The starting design is a nanobody of 118 residues, and its target is a phage capsid protein from Loigolactobacillus. All structures and binding outcomes here are computer predictions, not measurements.

Target: MIKTIDQDLFDTLFKISTVLGYDTFDVRPPSSTAYPFVQIGDVHVTPRATKNVLVGSSFITIELFGDHTQRKLLSDMMGAIFMAAVNLRQLQGYRVAANISASSSRMSKDTSVPNTILWHGVIDLEYRIL

Starting nanobody: QVQLQESGGGLVQAGGSLRLSCAGSGRMTDHLRTAWFRQAPGKEREFVSSIKYDGSSTVYRDSVKGRFTIARDNAANAVYLQMNSLKPEDTAVYYCAALDRITYYLYWGQGTQVTVSS

This is the structural model for those sequences.
Amino acid sequence: MIKTIDQDLFDTLFKISTVLGYDTFDVRPPSSTAYPFVQIGDVHVTPRATKNVLVGSSFITIELFGDHTQRKLLSDMMGAIFMAAVNLRQLQGYRVAANISASSSRMSKDTSVPNTILWHGVIDLEYRIL
Amino acid sequence: QVQLQESGGGLVQAGGSLRLSCAGSGRMTDHLRTAWFRQAPGKEREFVSSIKYDGSSTVYRDSVKGRFTIARDNAANAVYLQMNSLKPEDTAVYYCAALDRITYYLYWGQGTQVTVSS
């Protein structure tokens, strides 16, 4: 069965995060989940097909969460994931290249959980099909 | 290009043990982490365990913790997965994967079949 580029990209980044040793989820886990963790987020496709070939840009967001004591740890995790993601060239069924200039990483305080300060990392990535 | 080769798979009765081995065409310490994944028929490939190049960090899937042990032998240039107390649900093709230390490419082996009969 041929995976779509979205699924292949998602699966590949999920596997990389787990190989790096990080607790990795495909959906936001329960609030009782221990920090830090990684969530591989939604994949969006912007088609630029010229024929019946799947070409264009694929966008994926990766989120990281850490407790108030884990800013440095989360920063290190983001660096490792970002380096792996921008060097990624081969999925299971596709060759890809990251568009580094359209990709970013940032960290901020997350106050979405009442009475709790969290560190929240966001990695936004764009890939082209080669 | 790195080529990974698994060995040690086979047929074993429930409660038995197997030791899987992963070796590469290059030095295994050139990878940041080496990992085992498995894929049962009709299921997605799932993480089993990983080990850092210097052996200082190991990670295990909860369902194998206490039964499986990942280890490396740098003199033999190999990474092993010792699988004890095997259950039928451990039946899968087991894949070695290695994360390149410099480029972060994830390389895969061809897989080795493990079959646990009841």

Numbering runs sequentially along each chain, without an antibody scheme. The nanobody sits against a target helix bearing K15, I16, T18, V19 and L20. Its R33, A35, F37, L99 and L106 surround target V19, whose backbone takes hydrogen bonds from binder R33 and S50. CDR3 also reaches a helical patch at target A80, M83, A84 and N87, while framework E44 forms a salt bridge with target K3.

## Mutant 1: L32Y + L106V

With L32Y + L106V, the nanobody should bind far less avidly than the starting design. Its L32, in CDR1, only grazes target L20, whereas L106, in CDR3, rests on target I16 and V19. The shorter valine may not reach that pair, but the mutant has no reliable modelled position to check.

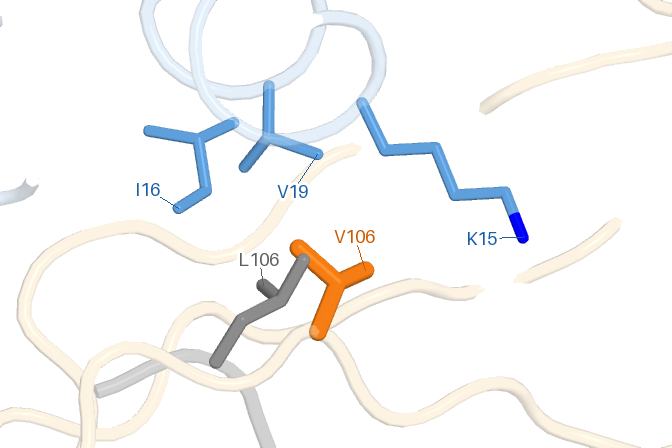
L106V is shown near target K15, I16 and V19, with the old side chain gray, the new one orange and the target's residues blue. These views use one predicted model apiece and draw its polar contacts as dashes; the text follows the consensus of the predictions, so the two can differ.

## Mutant 2: R33F + Y104V

For predicted binding, R33F + Y104V is highly detrimental, and the docking becomes uncertain. Phenylalanine's side chain cannot make the hydrogen bond that R33 gives to target V19. In CDR3, valine offers much less surface than Y104 to cover target A80, M83 and A84. Either loss could matter.

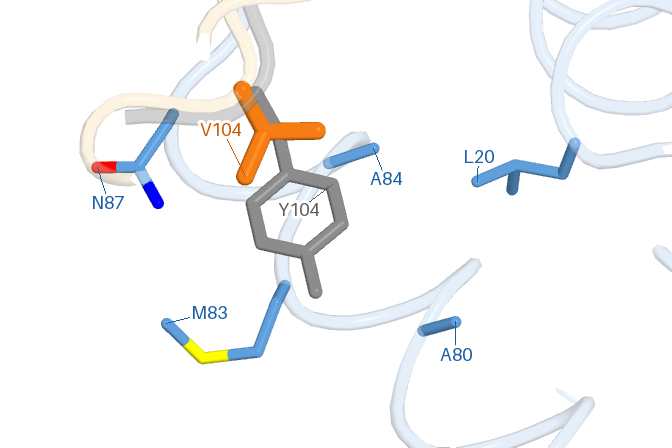
Y104V, laid onto the earlier design's pose, appears with target L20, A80, M83, A84 and N87.

## Mutant 3: R33V + L106A

When R33V + L106A is introduced, the complex is expected to be much weaker. No trustworthy pose emerges. Both changes shorten side chains that lie against target V19, plausibly leaving this hydrophobic spot poorly covered.

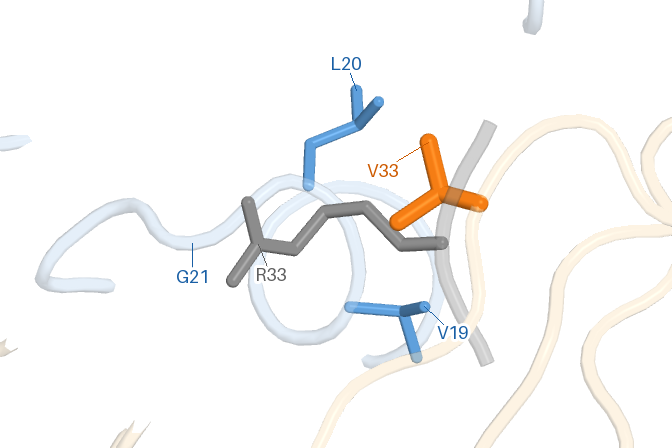
R33V is drawn beside target V19, L20 and G21.

## Mutant 4: Y104F + L106R

The computed affinity of Y104F + L106R is far lower than the starting design's, with no dependable placement. Y104F keeps the ring and removes only a hydroxyl. L106R looks the harsher change, bringing a charge to the nonpolar target I16 and V19, though the two are not tested separately.

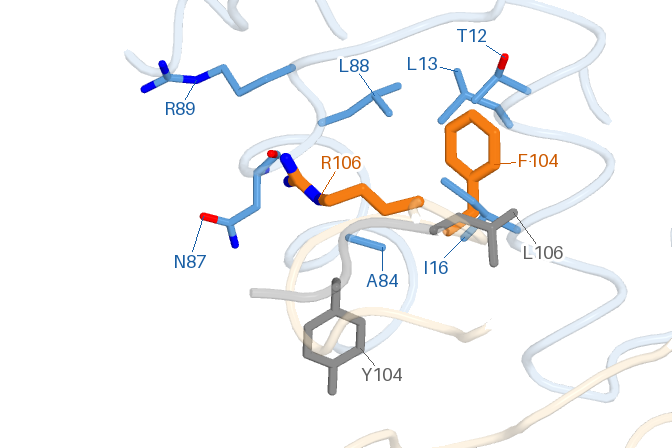
Y104F + L106R is overlaid on the earlier pose, with target residues including I16, A84 and N87.

## Mutant 5: R33K + Y105E

Introduce R33K + Y105E and the prediction is a steep decline in binding. Binder K33 still lies against target V19 and L20 but loses arginine's hydrogen bond, so positive charge alone does not reproduce the interaction. In CDR3, Y105 leans on target R89, while glutamate merely brushes target Q90 and forms no salt bridge.

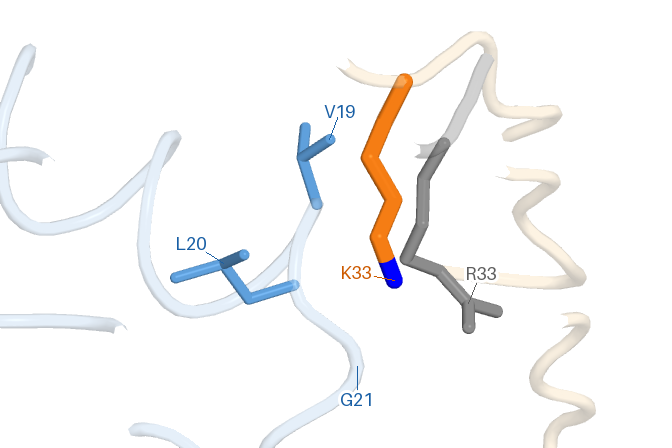
R33K appears with target V19, L20 and G21.

## Mutant 6: S50D + Y105W

The S50D + Y105W mutant should hold the target far less avidly, and its position is unresolved. S50, in CDR2, hydrogen-bonds to the backbone of target V19, and aspartate cannot normally donate such a bond. Tryptophan also adds bulk where Y105 meets target R89.

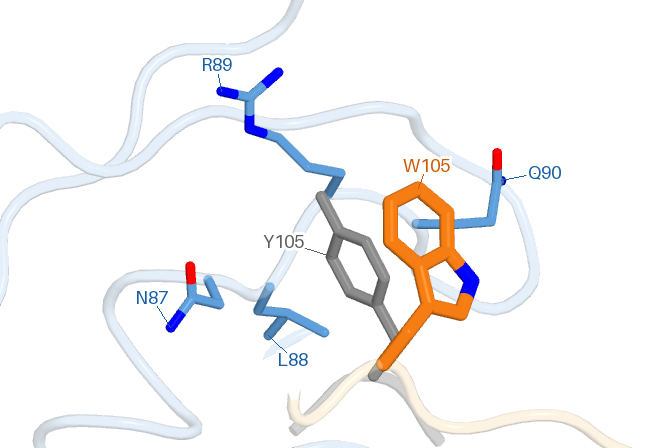
Y105W, placed on the earlier pose, is shown with target N87, L88, R89 and Q90.

## Mutant 7: R33T + L106F

As far as modelled binding goes, R33T + L106F is very damaging, leaving no convincing pose. Threonine is probably too short to reach the backbone of target V19 as arginine does. Phenylalanine keeps position 106 hydrophobic, but its ring may fit poorly against target I16 and V19.

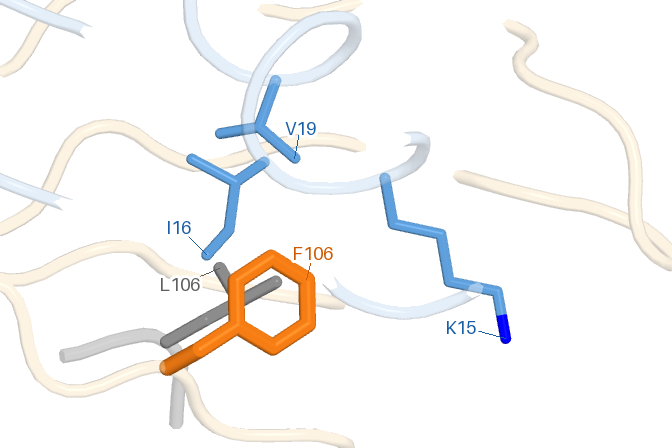
L106F is drawn near target K15, I16 and V19.

## Mutant 8: R33N + Y105R

With R33N + Y105R, the predicted complex is much weaker and its geometry doubtful. Asparagine can donate a hydrogen bond, but lacks the long stem that R33 lays along target V19 and L20. Arginine at 105 may also be repelled by target R89.

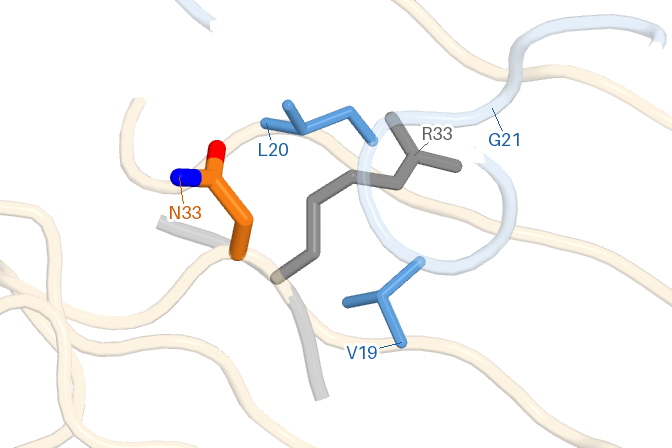
R33N is shown beside target V19, L20 and G21.

## Mutant 9: L99I + Y105L

For L99I + Y105L, predicted affinity is higher than the starting design's. In CDR3, I99 keeps leucine's contacts with target V19 and L20 and adds I16, suggesting that its earlier branch point suits this helix. L105 settles on target N87 instead of R89.

Elsewhere, binder R33 gains target G21 and binder Y104 gains target L20, while S50 loses its hydrogen bond. The fuller packing seems to outweigh that loss. Both changes are carried forward in the best design so far.

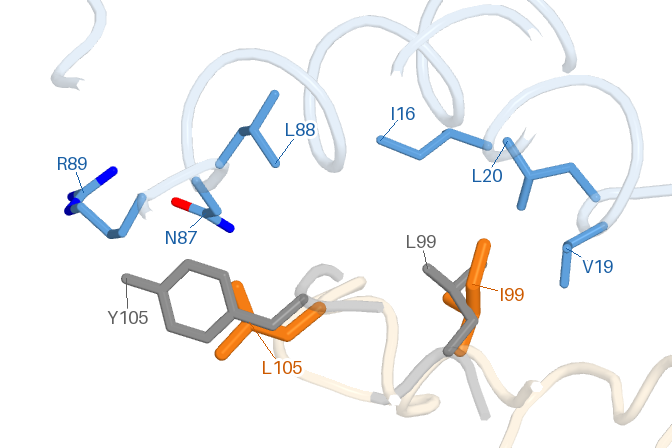
L99I + Y105L appears with target I16, V19, L20, N87, L88 and R89.

## Mutant 10: S57D + I99L

Make S57D + I99L and the expected result is a decline in binding from the best design so far. Position 57, in CDR2, has no lasting target contact with either residue. The restored L99 touches only target L20, losing I16 and V19. The S50 hydrogen bond returns, but binder R33, Y104 and L105 lose their new contacts. This points to isoleucine's value, although S57D may contribute.

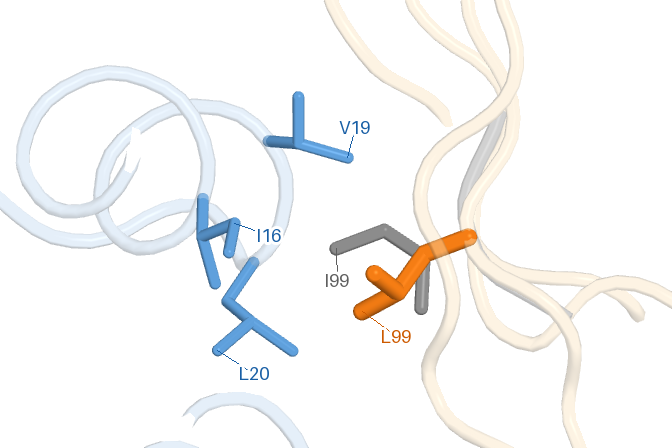
I99L is drawn with target I16, V19 and L20.

## Mutant 11: H31F + T103Q

The nanobody with H31F + T103Q should bind more avidly than the best design so far. Position 31, in CDR1, makes no consistent target contact before or after. In CDR3, Q103 keeps threonine's hydrogen bond to target N87, which uses the binder's backbone. The contacts do not explain the gain, and both changes are carried forward.

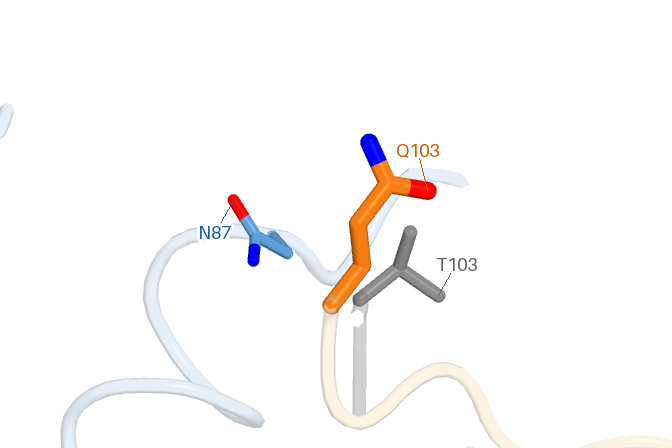
T103Q is shown next to target N87.

## Mutant 12: I99L + L106I

Against the updated design, I99L + L106I is predicted to be strongly detrimental, with no credible docking. Both original residues touch target I16 and V19, and the swaps only move a branch in each side chain. Shape therefore seems to matter here as well as hydrophobicity.

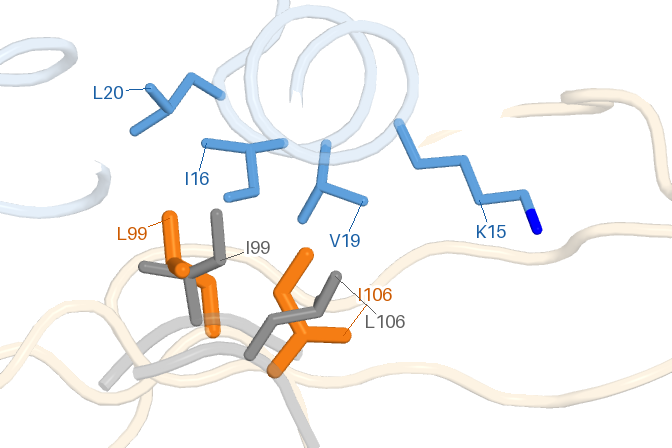
I99L + L106I appears with target K15, I16, V19 and L20.

## Mutant 13: Q103D + L105Q

Once Q103D + L105Q is introduced, the modelled complex is weaker. Binder D103 loses the backbone hydrogen bond and scarcely meets target N87. Q105 bonds to that residue's backbone and rests on target R89, and binder V59 picks up target G21. However, binder Y104 loses target L20 and A80, so the new polar contact may not repay the lost bond and packing.

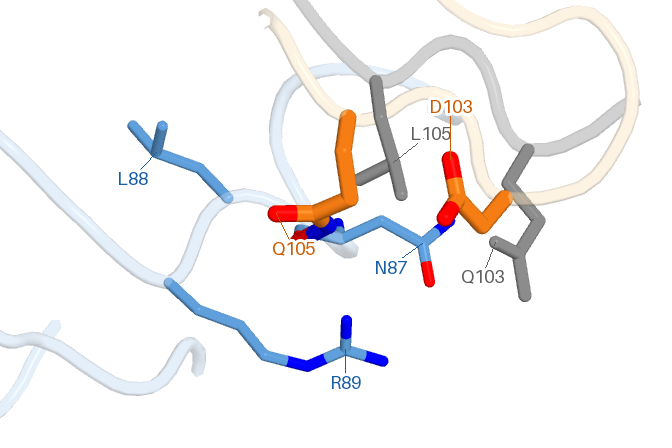
Q103D + L105Q is drawn with target N87, L88 and R89.

## Mutant 14: A35W + I99Y

Expected affinity for A35W + I99Y is far below that of the best design so far, and no pose is well supported. Binder A35, in CDR1, and I99 both touch target V19. Two large rings probably crowd the space it occupies.

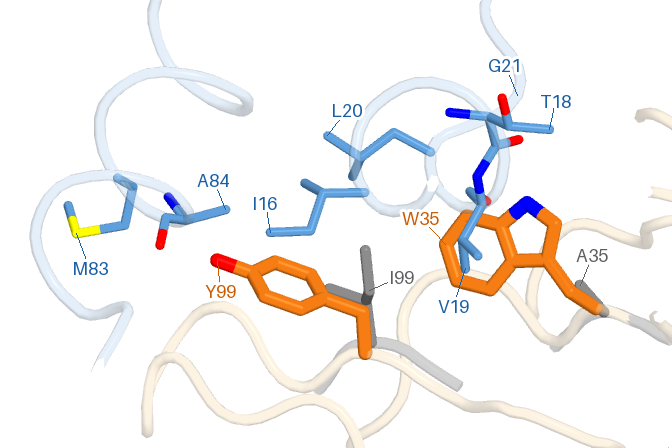
A35W + I99Y, laid onto the earlier pose, is shown with target residues including I16, V19 and L20.

## Mutant 15: R33K + L106M

Introduce R33K + L106M and computed binding drops sharply. Binder K33 still lies on target V19 and L20, but loses G21 and hydrogen-bonds to the backbone of L20 instead of V19. M106 touches target K15 and I16, giving up V19. Both changes thus appear to loosen the hold on the same residue.

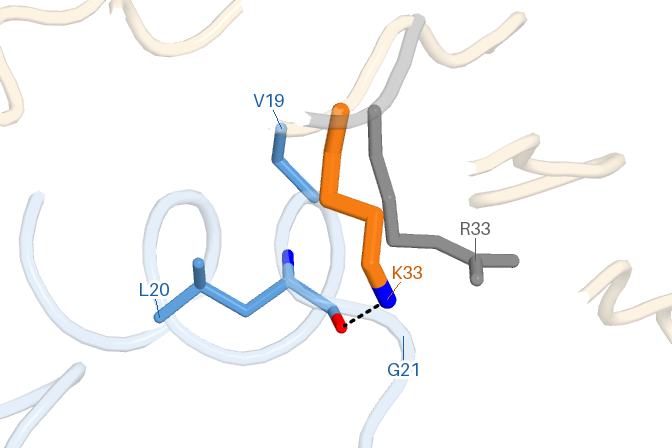
R33K is pictured near target V19, L20 and G21.

## Mutant 16: A97G + L105K

The A97G + L105K mutant should bind much less avidly than the best design so far. Glycine removes A97's faint touch on target V19 and may make the base of CDR3 more flexible. Lysine loses L105's contact with target N87 and finds no stable replacement. Binder F37 gains target T18, apparently too little to compensate.

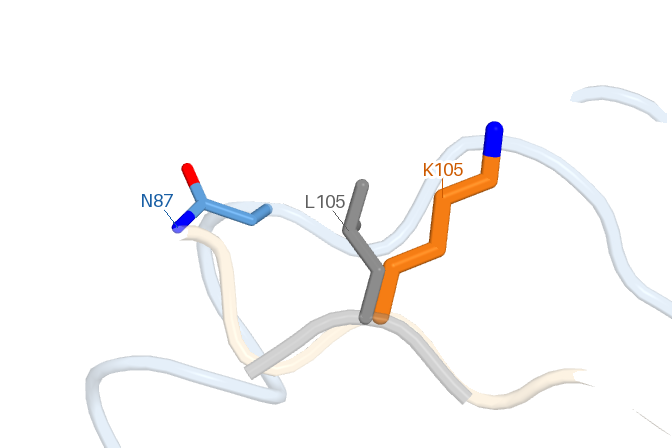
L105K appears beside target N87.

## Mutant 17: S50A + L106G

For expected binding, S50A + L106G is severely detrimental, and the placement is unreliable. Binder S50 now only skims target G21, so alanine has little contact to lose. Glycine removes the whole side chain that covers target I16 and V19, making L106G the likelier cause.

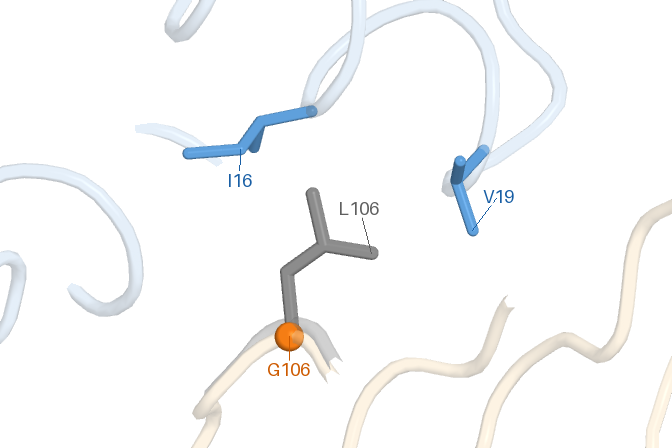
L106G is overlaid on the earlier pose with target I16 and V19.

## What the target wants

The best design overall is mutant 11, carrying H31F + L99I + T103Q + Y105L. It is predicted to bind far better than the start, with a confidently modelled interface.

Final nanobody: QVQLQESGGGLVQAGGSLRLSCAGSGRMTDFLRTAWFRQAPGKEREFVSSIKYDGSSTVYRDSVKGRFTIARDNAANAVYLQMNSLKPEDTAVYYCAAIDRIQYLLYWGQGTQVTVSS

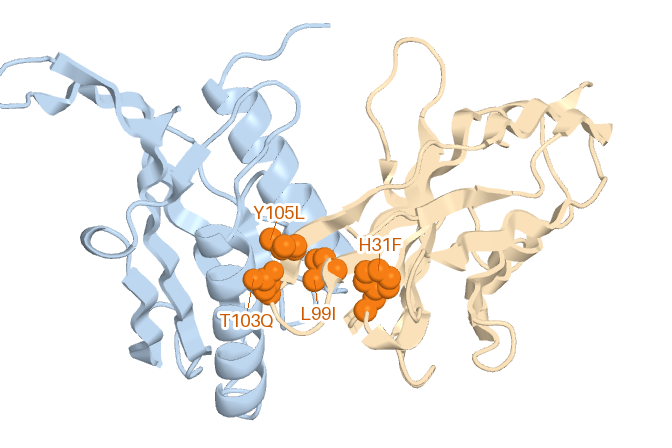
The whole final complex has the target in pale blue, the binder in pale orange and the side chains that differ from the start as orange spheres.

The predictions favor a close hydrophobic fit around target I16, V19 and L20. On the binder, that means isoleucine at 99, leucine at 106, a small residue at 35, and arginine at 33 to combine packing with a hydrogen bond to the target backbone. Every mutant altering 33 or 106 fares far worse, even with conservative swaps, though each carries a second change.

At the other patch, the predictions favor binder Y104 spanning target L20, A80, M83 and A84, with L105 and the backbone of Q103 engaging target N87. F31 arrives together with Q103, so their separate worth is unknown. Framework F37, F47 and W108 rest on target V19, T18 and K15 respectively, and E44 pairs with target K3, but none of these is varied.

The predictions argue against crowding target V19 with new rings, shrinking the side chains around it, placing a charge at binder 103, 105 or 106, or trading hydrophobic packing for an extra hydrogen bond.